# Fitting a minibinder to the helix and strand surface of EthD

How do you cover a protein surface where greasy side chains sit among charged and polar ones? A binder has to bury the nonpolar parts without cutting polar groups off from water or a hydrogen-bonding partner. That is the problem posed by this site on EthD, an ethyl tert-butyl ether degradation protein from Haliscomenobacter. All structures and binding outcomes here are computed predictions, not experimental measurements.

Target sequence, possibly a single domain of the protein: MYQLIFLYPPPADVEQFEADFAAHLVLLHEKAGIPAASKPYTLTKFMPTPDGALVYYLMLTLHFESAEALDAAAESKAMQEVGTDVYRISTGGVPAILMGNTE

Starting minibinder, 92 residues: GEIEKMKVSKKEFRKYLEKAGLAPAVVEGLMAFAEQLAALKGISPEELARTVAVRLDPDDAKDTSPPEFFARIAFVISYLYAKTAYEIQAAQ

The two are predicted to dock like this:
């Protein structure tokens, strides 16, 4: 299983980010043709370490059956449009974009 | 097409990312990703951005504002950086 991962730094205005991220997921479903009931992704909200530090607030993980499927999606017009929206909503700093493989 | 004729300089890349309304930290991070990937590929950041620009769908480019178009370039660069890092790791 292959993953395209987006890590969002902590936003200054969490309420605004949550609203923007909800709209971002609607955009993802529309552009990628994902049925509303289908979620080929996972969301992870991070807890701060005991000293109160928080490097990332939210992780979105898109799941793919193959590296080829990941590449085709990532290079698509739909993901270019979604990807620009990632930058718009990431008001806490530049998001990390990672590629991974789950064994 | 018009995208292939577009000058892609560091100044224009920064200018249009700023006009897209991206936070300053995001703009600087995207600029850094472009420089890092270009170094890995042995080309200038300007040539990297131009190479990516010609791969985007030209029919879309007609209807895309310059700020949005440069943001798309930045996303493809960020993806290619992640893919390059993954491929280097997998080869070890």
């Amino acid at each position: 299983m292959y993953q395209l991962i987006f890590l969002y730094p902590p936003p200054a205005d969490v309420e605004q980010f949550e609203a923007d991220f909800a709209a971002h997921l609607v955009l993802l479903h529309e552009k990628a043709g994902i049925p509303a009931a289908s979620k080929p992704y996972t969301l992870t909200k991070f807890m701060p370490t005991p000293d109160g530090a928080l490097v990332y607030y939210l992780m979105l993980t898109l799941h793919f059956e193959s590296a080829e499927a990941l590449d085709a999606a990532a290079e698509s017009k739909a993901m270019q449009e979604v990807g620009t929206d990632v930058y718009r909503i990431s008001t806490g700093g530049v998001p990390a974009i990672l590629m991974g493989n789950t064994e | 097409g018009e995208i292939e004729k577009m000058k892609v300089s560091k100044k224009e890349f920064r200018k249009y990312l700023e006009k897209a309304g991206l936070a300053p930290a995001v703009v600087e991070g995207l600029m850094a990703f472009a420089e890092q990937l270009a170094a890995l590929k042995g080309i200038s950041p300007e040539e990297l951005a131009r190479t990516v620009a010609v791969r985007l769908d030209p029919d879309d480019a007609k209807d895309t504002s310059p700020p949005e178009f440069f943001a798309r370039i930045a996303f493809v660069i960020s993806y290619l950086y992640a893919k390059t890092a993954y491929e280097i790791q997998a080869a070890q």

The binder's helix 5 lies across the target's helical stretch from D71 to Y87 and reaches the strand at I97 to N101. Its helix 2 meets target Y87 and the loop around V94. Each variant mutates the working design, meaning the best binder so far, and is compared with it.

## 1. D60N + V76N

Binder D60 forms a salt bridge with target K77, and V76 in helix 5 rests against target Q80. The pair is predicted to weaken binding sharply. No reliable bound structure emerges, so neither mutation can be singled out.

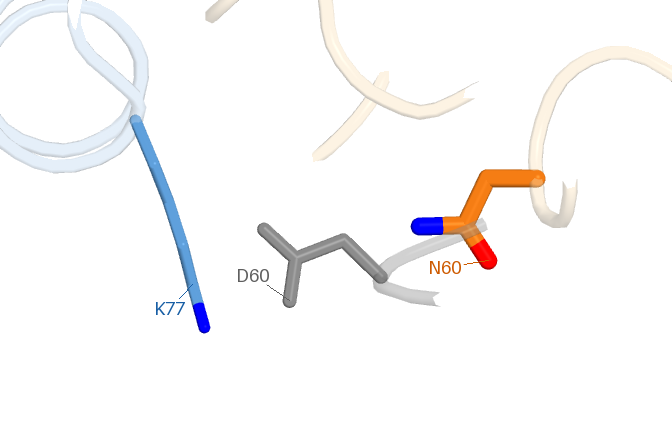
D60N near target K77, with the variant overlaid on the earlier pose, the old side chain gray, the new one orange and target residues blue. Each close-up shows one of several predicted models, with close polar atoms joined by dashes; the discussion ignores those that don't recur across predictions.

## 2. L30H

L30, in binder helix 2, touches target Y87 and V94. The predicted effect is negative. Histidine keeps no stable contact with the target, probably because its polar ring suits this nonpolar patch less well than leucine.

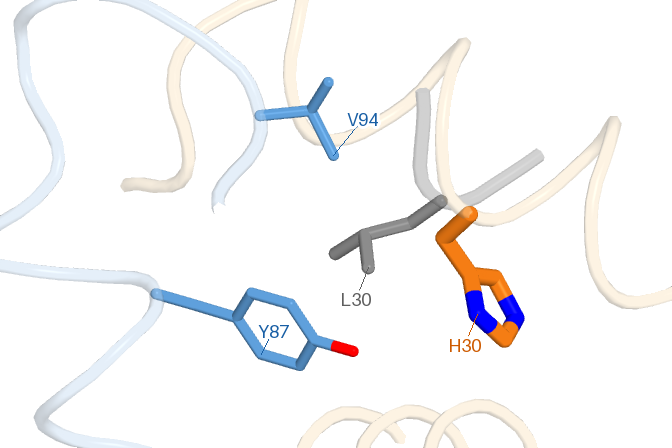
L30H beside target Y87 and V94.

## 3. E68Y + F75L

In binder helix 5, E68 grazes target T84, while F75 nestles among target F6, M79, Q80, G83, Y87 and I97. Predicted binding becomes much weaker, and the complex cannot be modelled with confidence. Losing the well-surrounded ring is a plausible cause, though this pair does not isolate it.

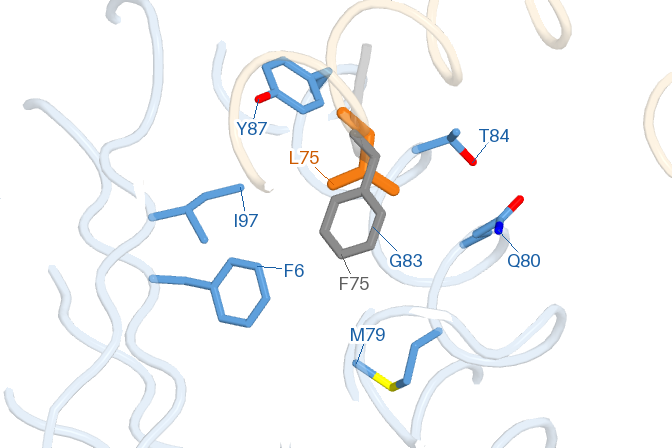
F75L among target F6, M79, Q80, G83, T84, Y87 and I97.

## 4. L22H + Y86R

Binder loop residue L22 leans on target Y87, and Y86 in helix 5 covers target strand residues Y2, M99, G100 and N101. The predicted effect is strongly negative, with no trustworthy pose. Both mutations add polarity at contact points, which may make burial more costly.

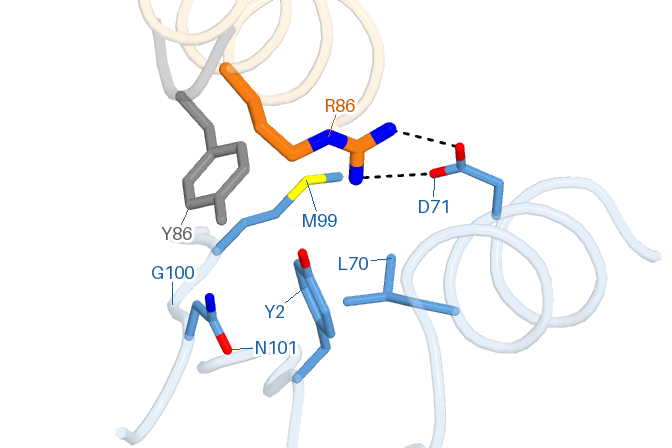
Y86R with target Y2, L70, D71 and M99 to N101.

## 5. V26A + A74D

V26 in binder helix 2 contacts target Y87, G93 and V94, and the backbone of binder A74 hydrogen-bonds to that same tyrosine. Together the mutations are predicted to weaken binding greatly. D74 touches and hydrogen-bonds to target Y87, but binder A26, L22 and L30 all lose their hold there. New polar contacts elsewhere apparently cannot replace that nonpolar cover.

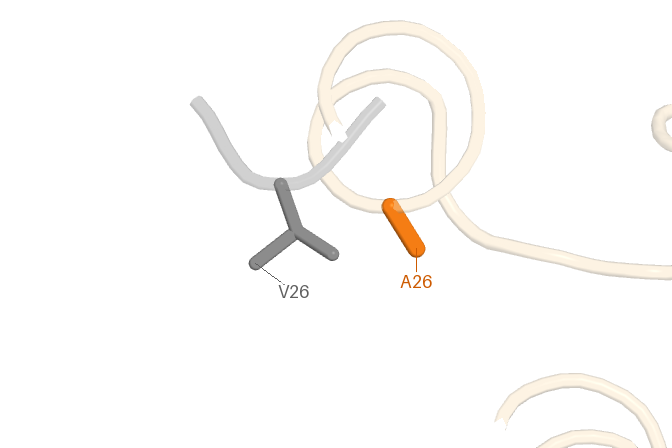
V26A, with the old binder overlaid on the new pose and no target residue near enough to draw.

## 6. A71N

Binder A71, in helix 5, sits against target T84. This mutation alone causes a large drop in predicted binding. There is no dependable structure to inspect, but the space may be too tight for much more than a methyl group.

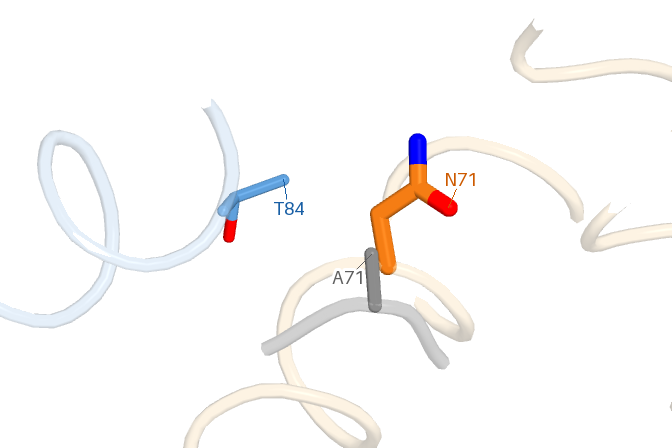
A71N next to target T84.

## 7. A32D

A32 in binder helix 2 has no lasting contact with the target. Predicted binding is essentially unchanged, and the mutation is not kept. Aspartate also stays clear of the target, so its charge probably remains in water.

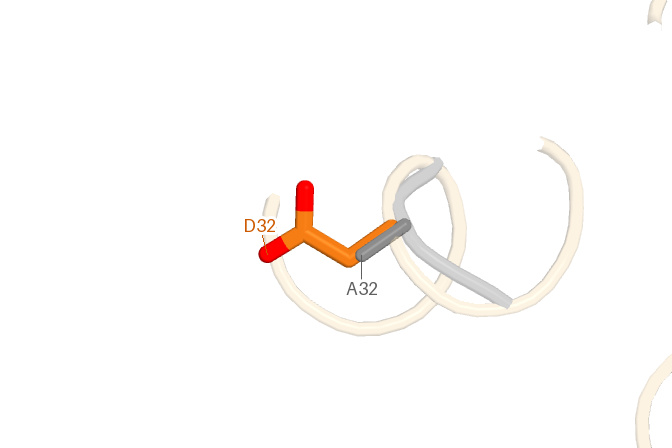
A32D, with no target residue close enough to show.

## 8. L56V + D60N

Binder loop residue L56 only brushes target Q80, while D60 pairs with target K77. The combination is predicted to strengthen binding and becomes the working design. V56 settles against target Q80, and N60 has no stable partner. The salt bridge thus seems dispensable, which casts suspicion on V76N in variant 1.

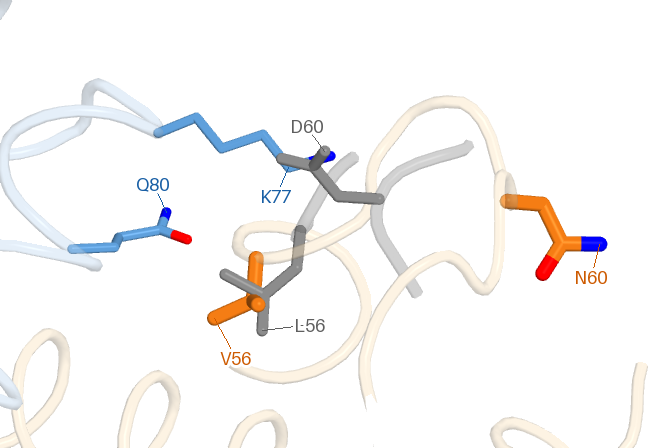
L56V + D60N with target K77 and Q80.

## 9. A71E + F75M

Binder A71 adjoins target T84, and F75 fills the hollow between target F6, M79, G83 and Y87. The predicted effect is heavily negative, leaving no credible bound arrangement. Crowding by glutamate, loss of the aromatic ring, or both could be responsible.

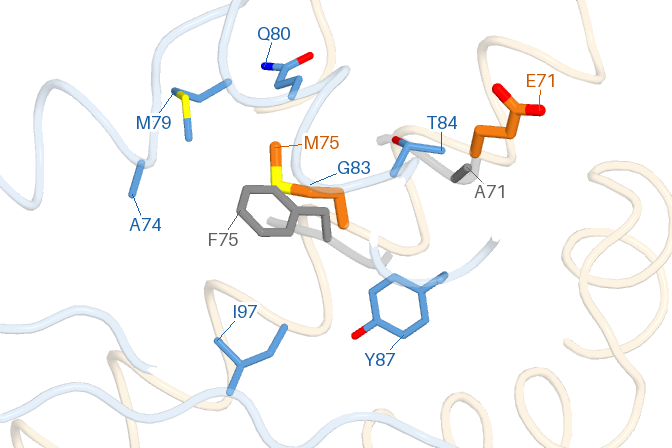
A71E + F75M with target A74, M79, Q80, G83, T84, Y87 and I97.

## 10. A25M + V56N

A25 in binder helix 2 skims target G93 and V94, and V56 contacts target Q80. These mutations are predicted to weaken binding. Yet M25 reaches target G93, and binder N56 and N60 hydrogen-bond to target Q80. The contacts do not explain the loss.

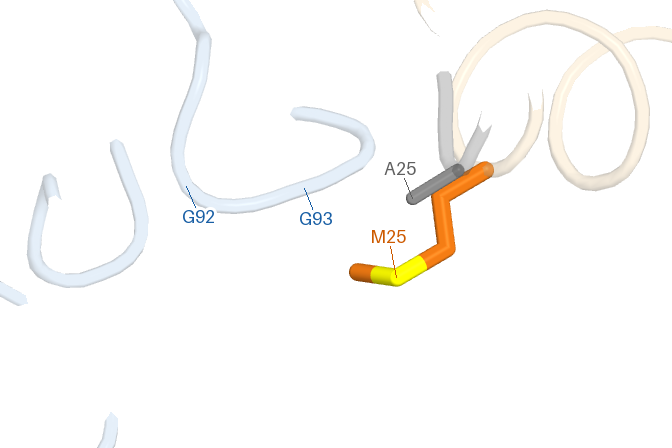
A25M near target G92 and G93.

## 11. A23E + S78D

Binder loop residue A23 makes no consistent contact, while S78 in helix 5 hydrogen-bonds to target Y87. The predicted effect is positive, and both mutations carry forward. E23 now touches target T91, and D78 keeps the hydrogen bond while also meeting target I97. A carboxylate may be a better acceptor for the tyrosine hydroxyl, although either mutation could supply the gain.

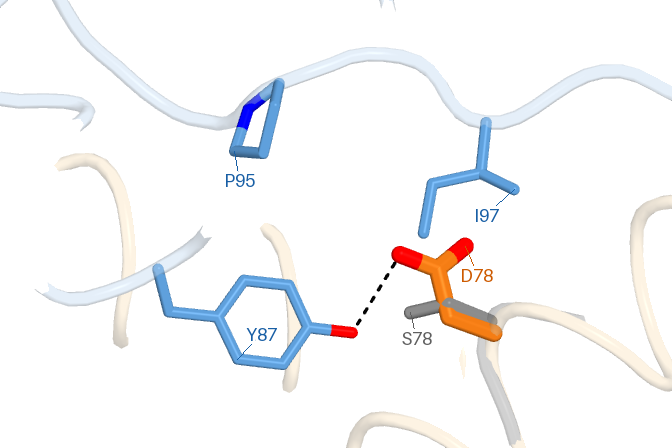
S78D with target Y87, P95 and I97.

## 12. V26H + F75M + Y86L

Binder V26 meets target Y87, G93 and V94, F75 occupies the hollow, and Y86 lies over the target's strands. Predicted binding weakens. H26 trades target G93 for P95, M75 loses target F6, M79 and Q80, and L86 no longer reaches target N101. Binder Y79 picks up target F6 and M79, perhaps compensating in part for the missing ring.

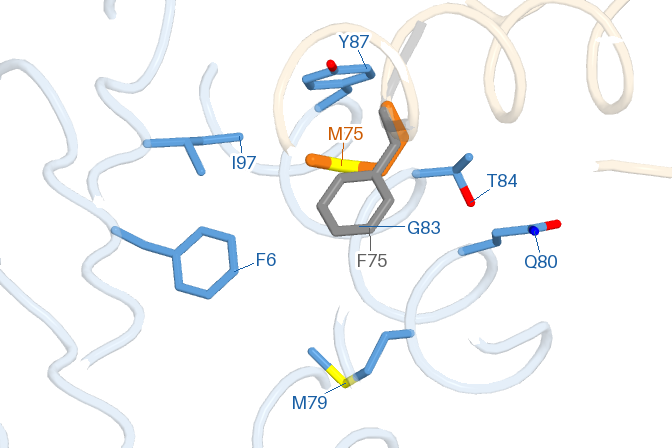
F75M surrounded by target F6, M79, Q80, G83, T84, Y87 and I97.

## 13. F75L

Binder F75, which spans from the target's helix to its strand residues F6 and I97, now changes alone. The predicted loss of binding is large. Leucine touches only the helical residues Q80, G83, T84 and Y87, and binder Y79 loses its hydrogen bond to target D71. Leucine seems too short to reach the strands.

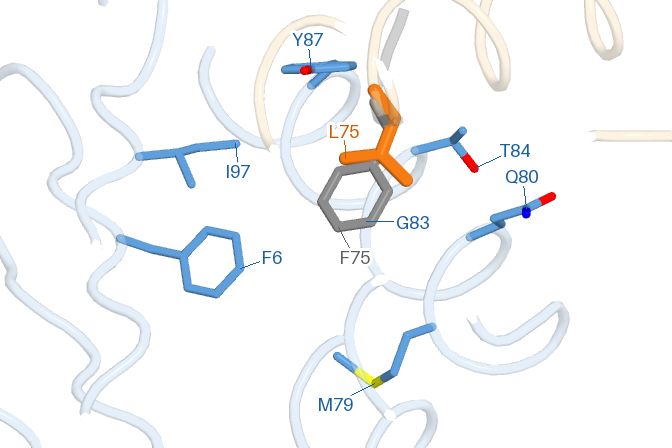
F75L with target F6, M79, Q80, G83, T84, Y87 and I97.

## 14. E23A + V56L

Both mutations restore starting residues. Binder E23 touches target T91, and V56 only grazes target Q80 in the current model. The pair is predicted to weaken binding severely, and no convincing pose remains. The T91 contact may matter, but the two effects cannot be separated.

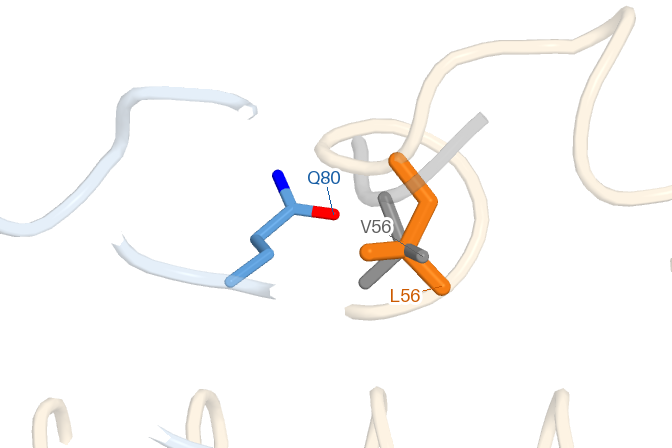
V56L beside target Q80.

## 15. A49I

A49, in binder helix 3, has no regular contact with the target. The mutation is predicted to strengthen binding and joins the working design. Isoleucine also stays off the interface, while binder D63 gains a salt bridge to target K77. The benefit is presumably indirect, perhaps through the binder's internal packing.

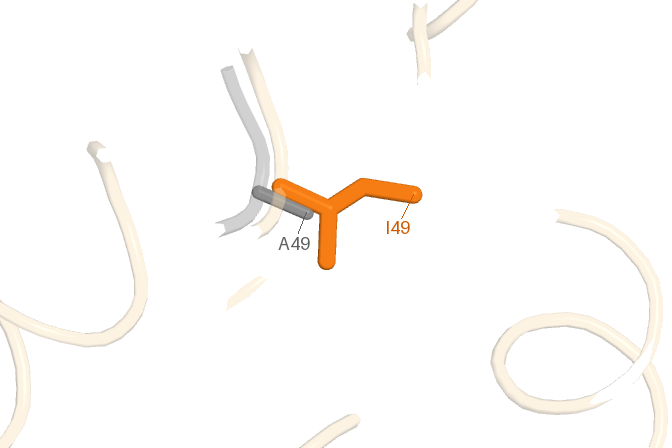
A49I, with no target residue within drawing range.

## 16. L22Y + V56L + A85L

Binder L22 lies against target Y87, V56 now rests on target Q80, and A85 in helix 5 has no steady partner. The predicted effect is positive, so all three are kept. Y22 contacts target Y87 and R88 and hydrogen-bonds to the backbone of target T84. L56 still meets target Q80, binder N60 hydrogen-bonds to it, and L85 stays off the target. Tyrosine's ring and hydroxyl offer an attractive explanation, but the mutation is not tested alone.

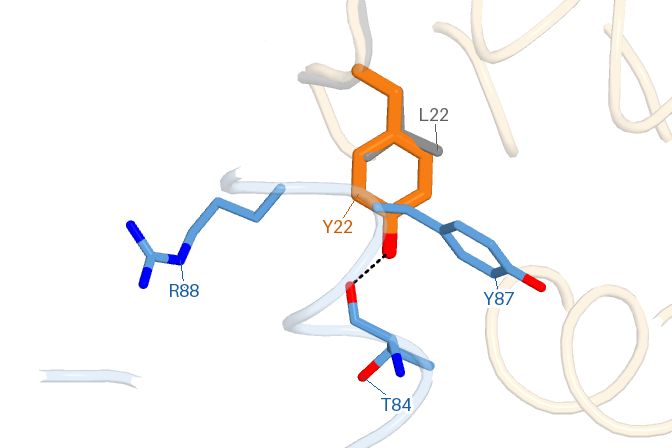
L22Y with target T84, Y87 and R88.

## 17. E23L

Binder E23 sits against target T91. The predicted effect is neutral, and the working design keeps glutamate. Leucine makes the same contact, suggesting that reach matters more here than charge.

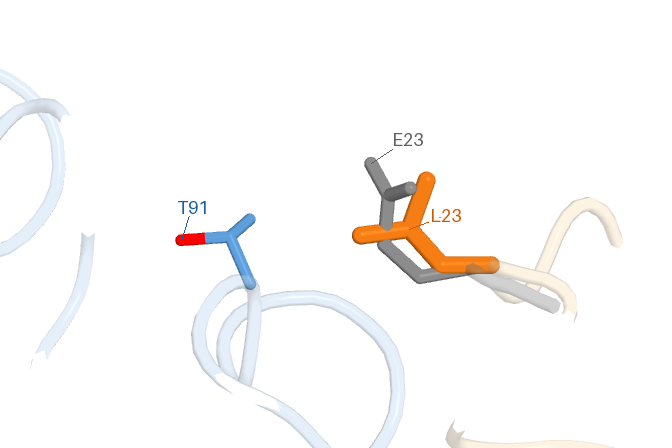
E23L next to target T91.

## What this target wants from a binder

The best design overall is variant 16, predicted to bind far more strongly than the start, with a confidently modelled interface. It carries L22Y + A23E + A49I + D60N + S78D + A85L, and position 56 is back to leucine.

Final sequence: GEIEKMKVSKKEFRKYLEKAGYEPAVVEGLMAFAEQLAALKGISPEELIRTVAVRLDPDNAKDTSPPEFFARIAFVIDYLYAKTLYEIQAAQ

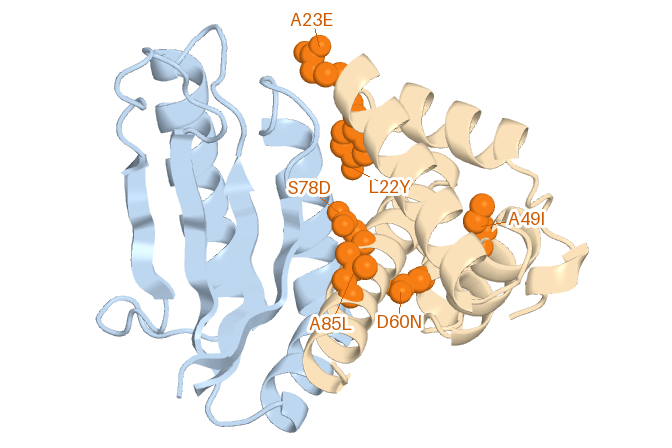
The final complex, with the target pale blue, the binder pale orange and side chains that differ from the start as orange spheres.

The predictions favor phenylalanine at binder position 75, reaching past the target's helix to F6 and I97, and a small residue at 71 against target T84. Further along helix 5, Y79 and K83 give target D71 polar partners, though neither is varied. Binder Y86 covers the strands, and both variants that replace it, along with other residues, are predicted to weaken binding.

Around target Y87 and the nearby loop, the favored arrangement is nonpolar side chains at binder 26 and 30, tyrosine at 22, aspartate at 78, and a residue at 23 long enough to reach target T91. Of these preferences, only leucine at 30 is isolated by a single mutation. Away from the interface, isoleucine is preferred to alanine at 49.

The predictions argue against shrinking binder position 75, putting larger polar residues at 71, or placing histidine in the nonpolar patch on helix 2. Extra polar contacts are no guarantee of stronger predicted binding, and the best design does without any salt bridge to target K77.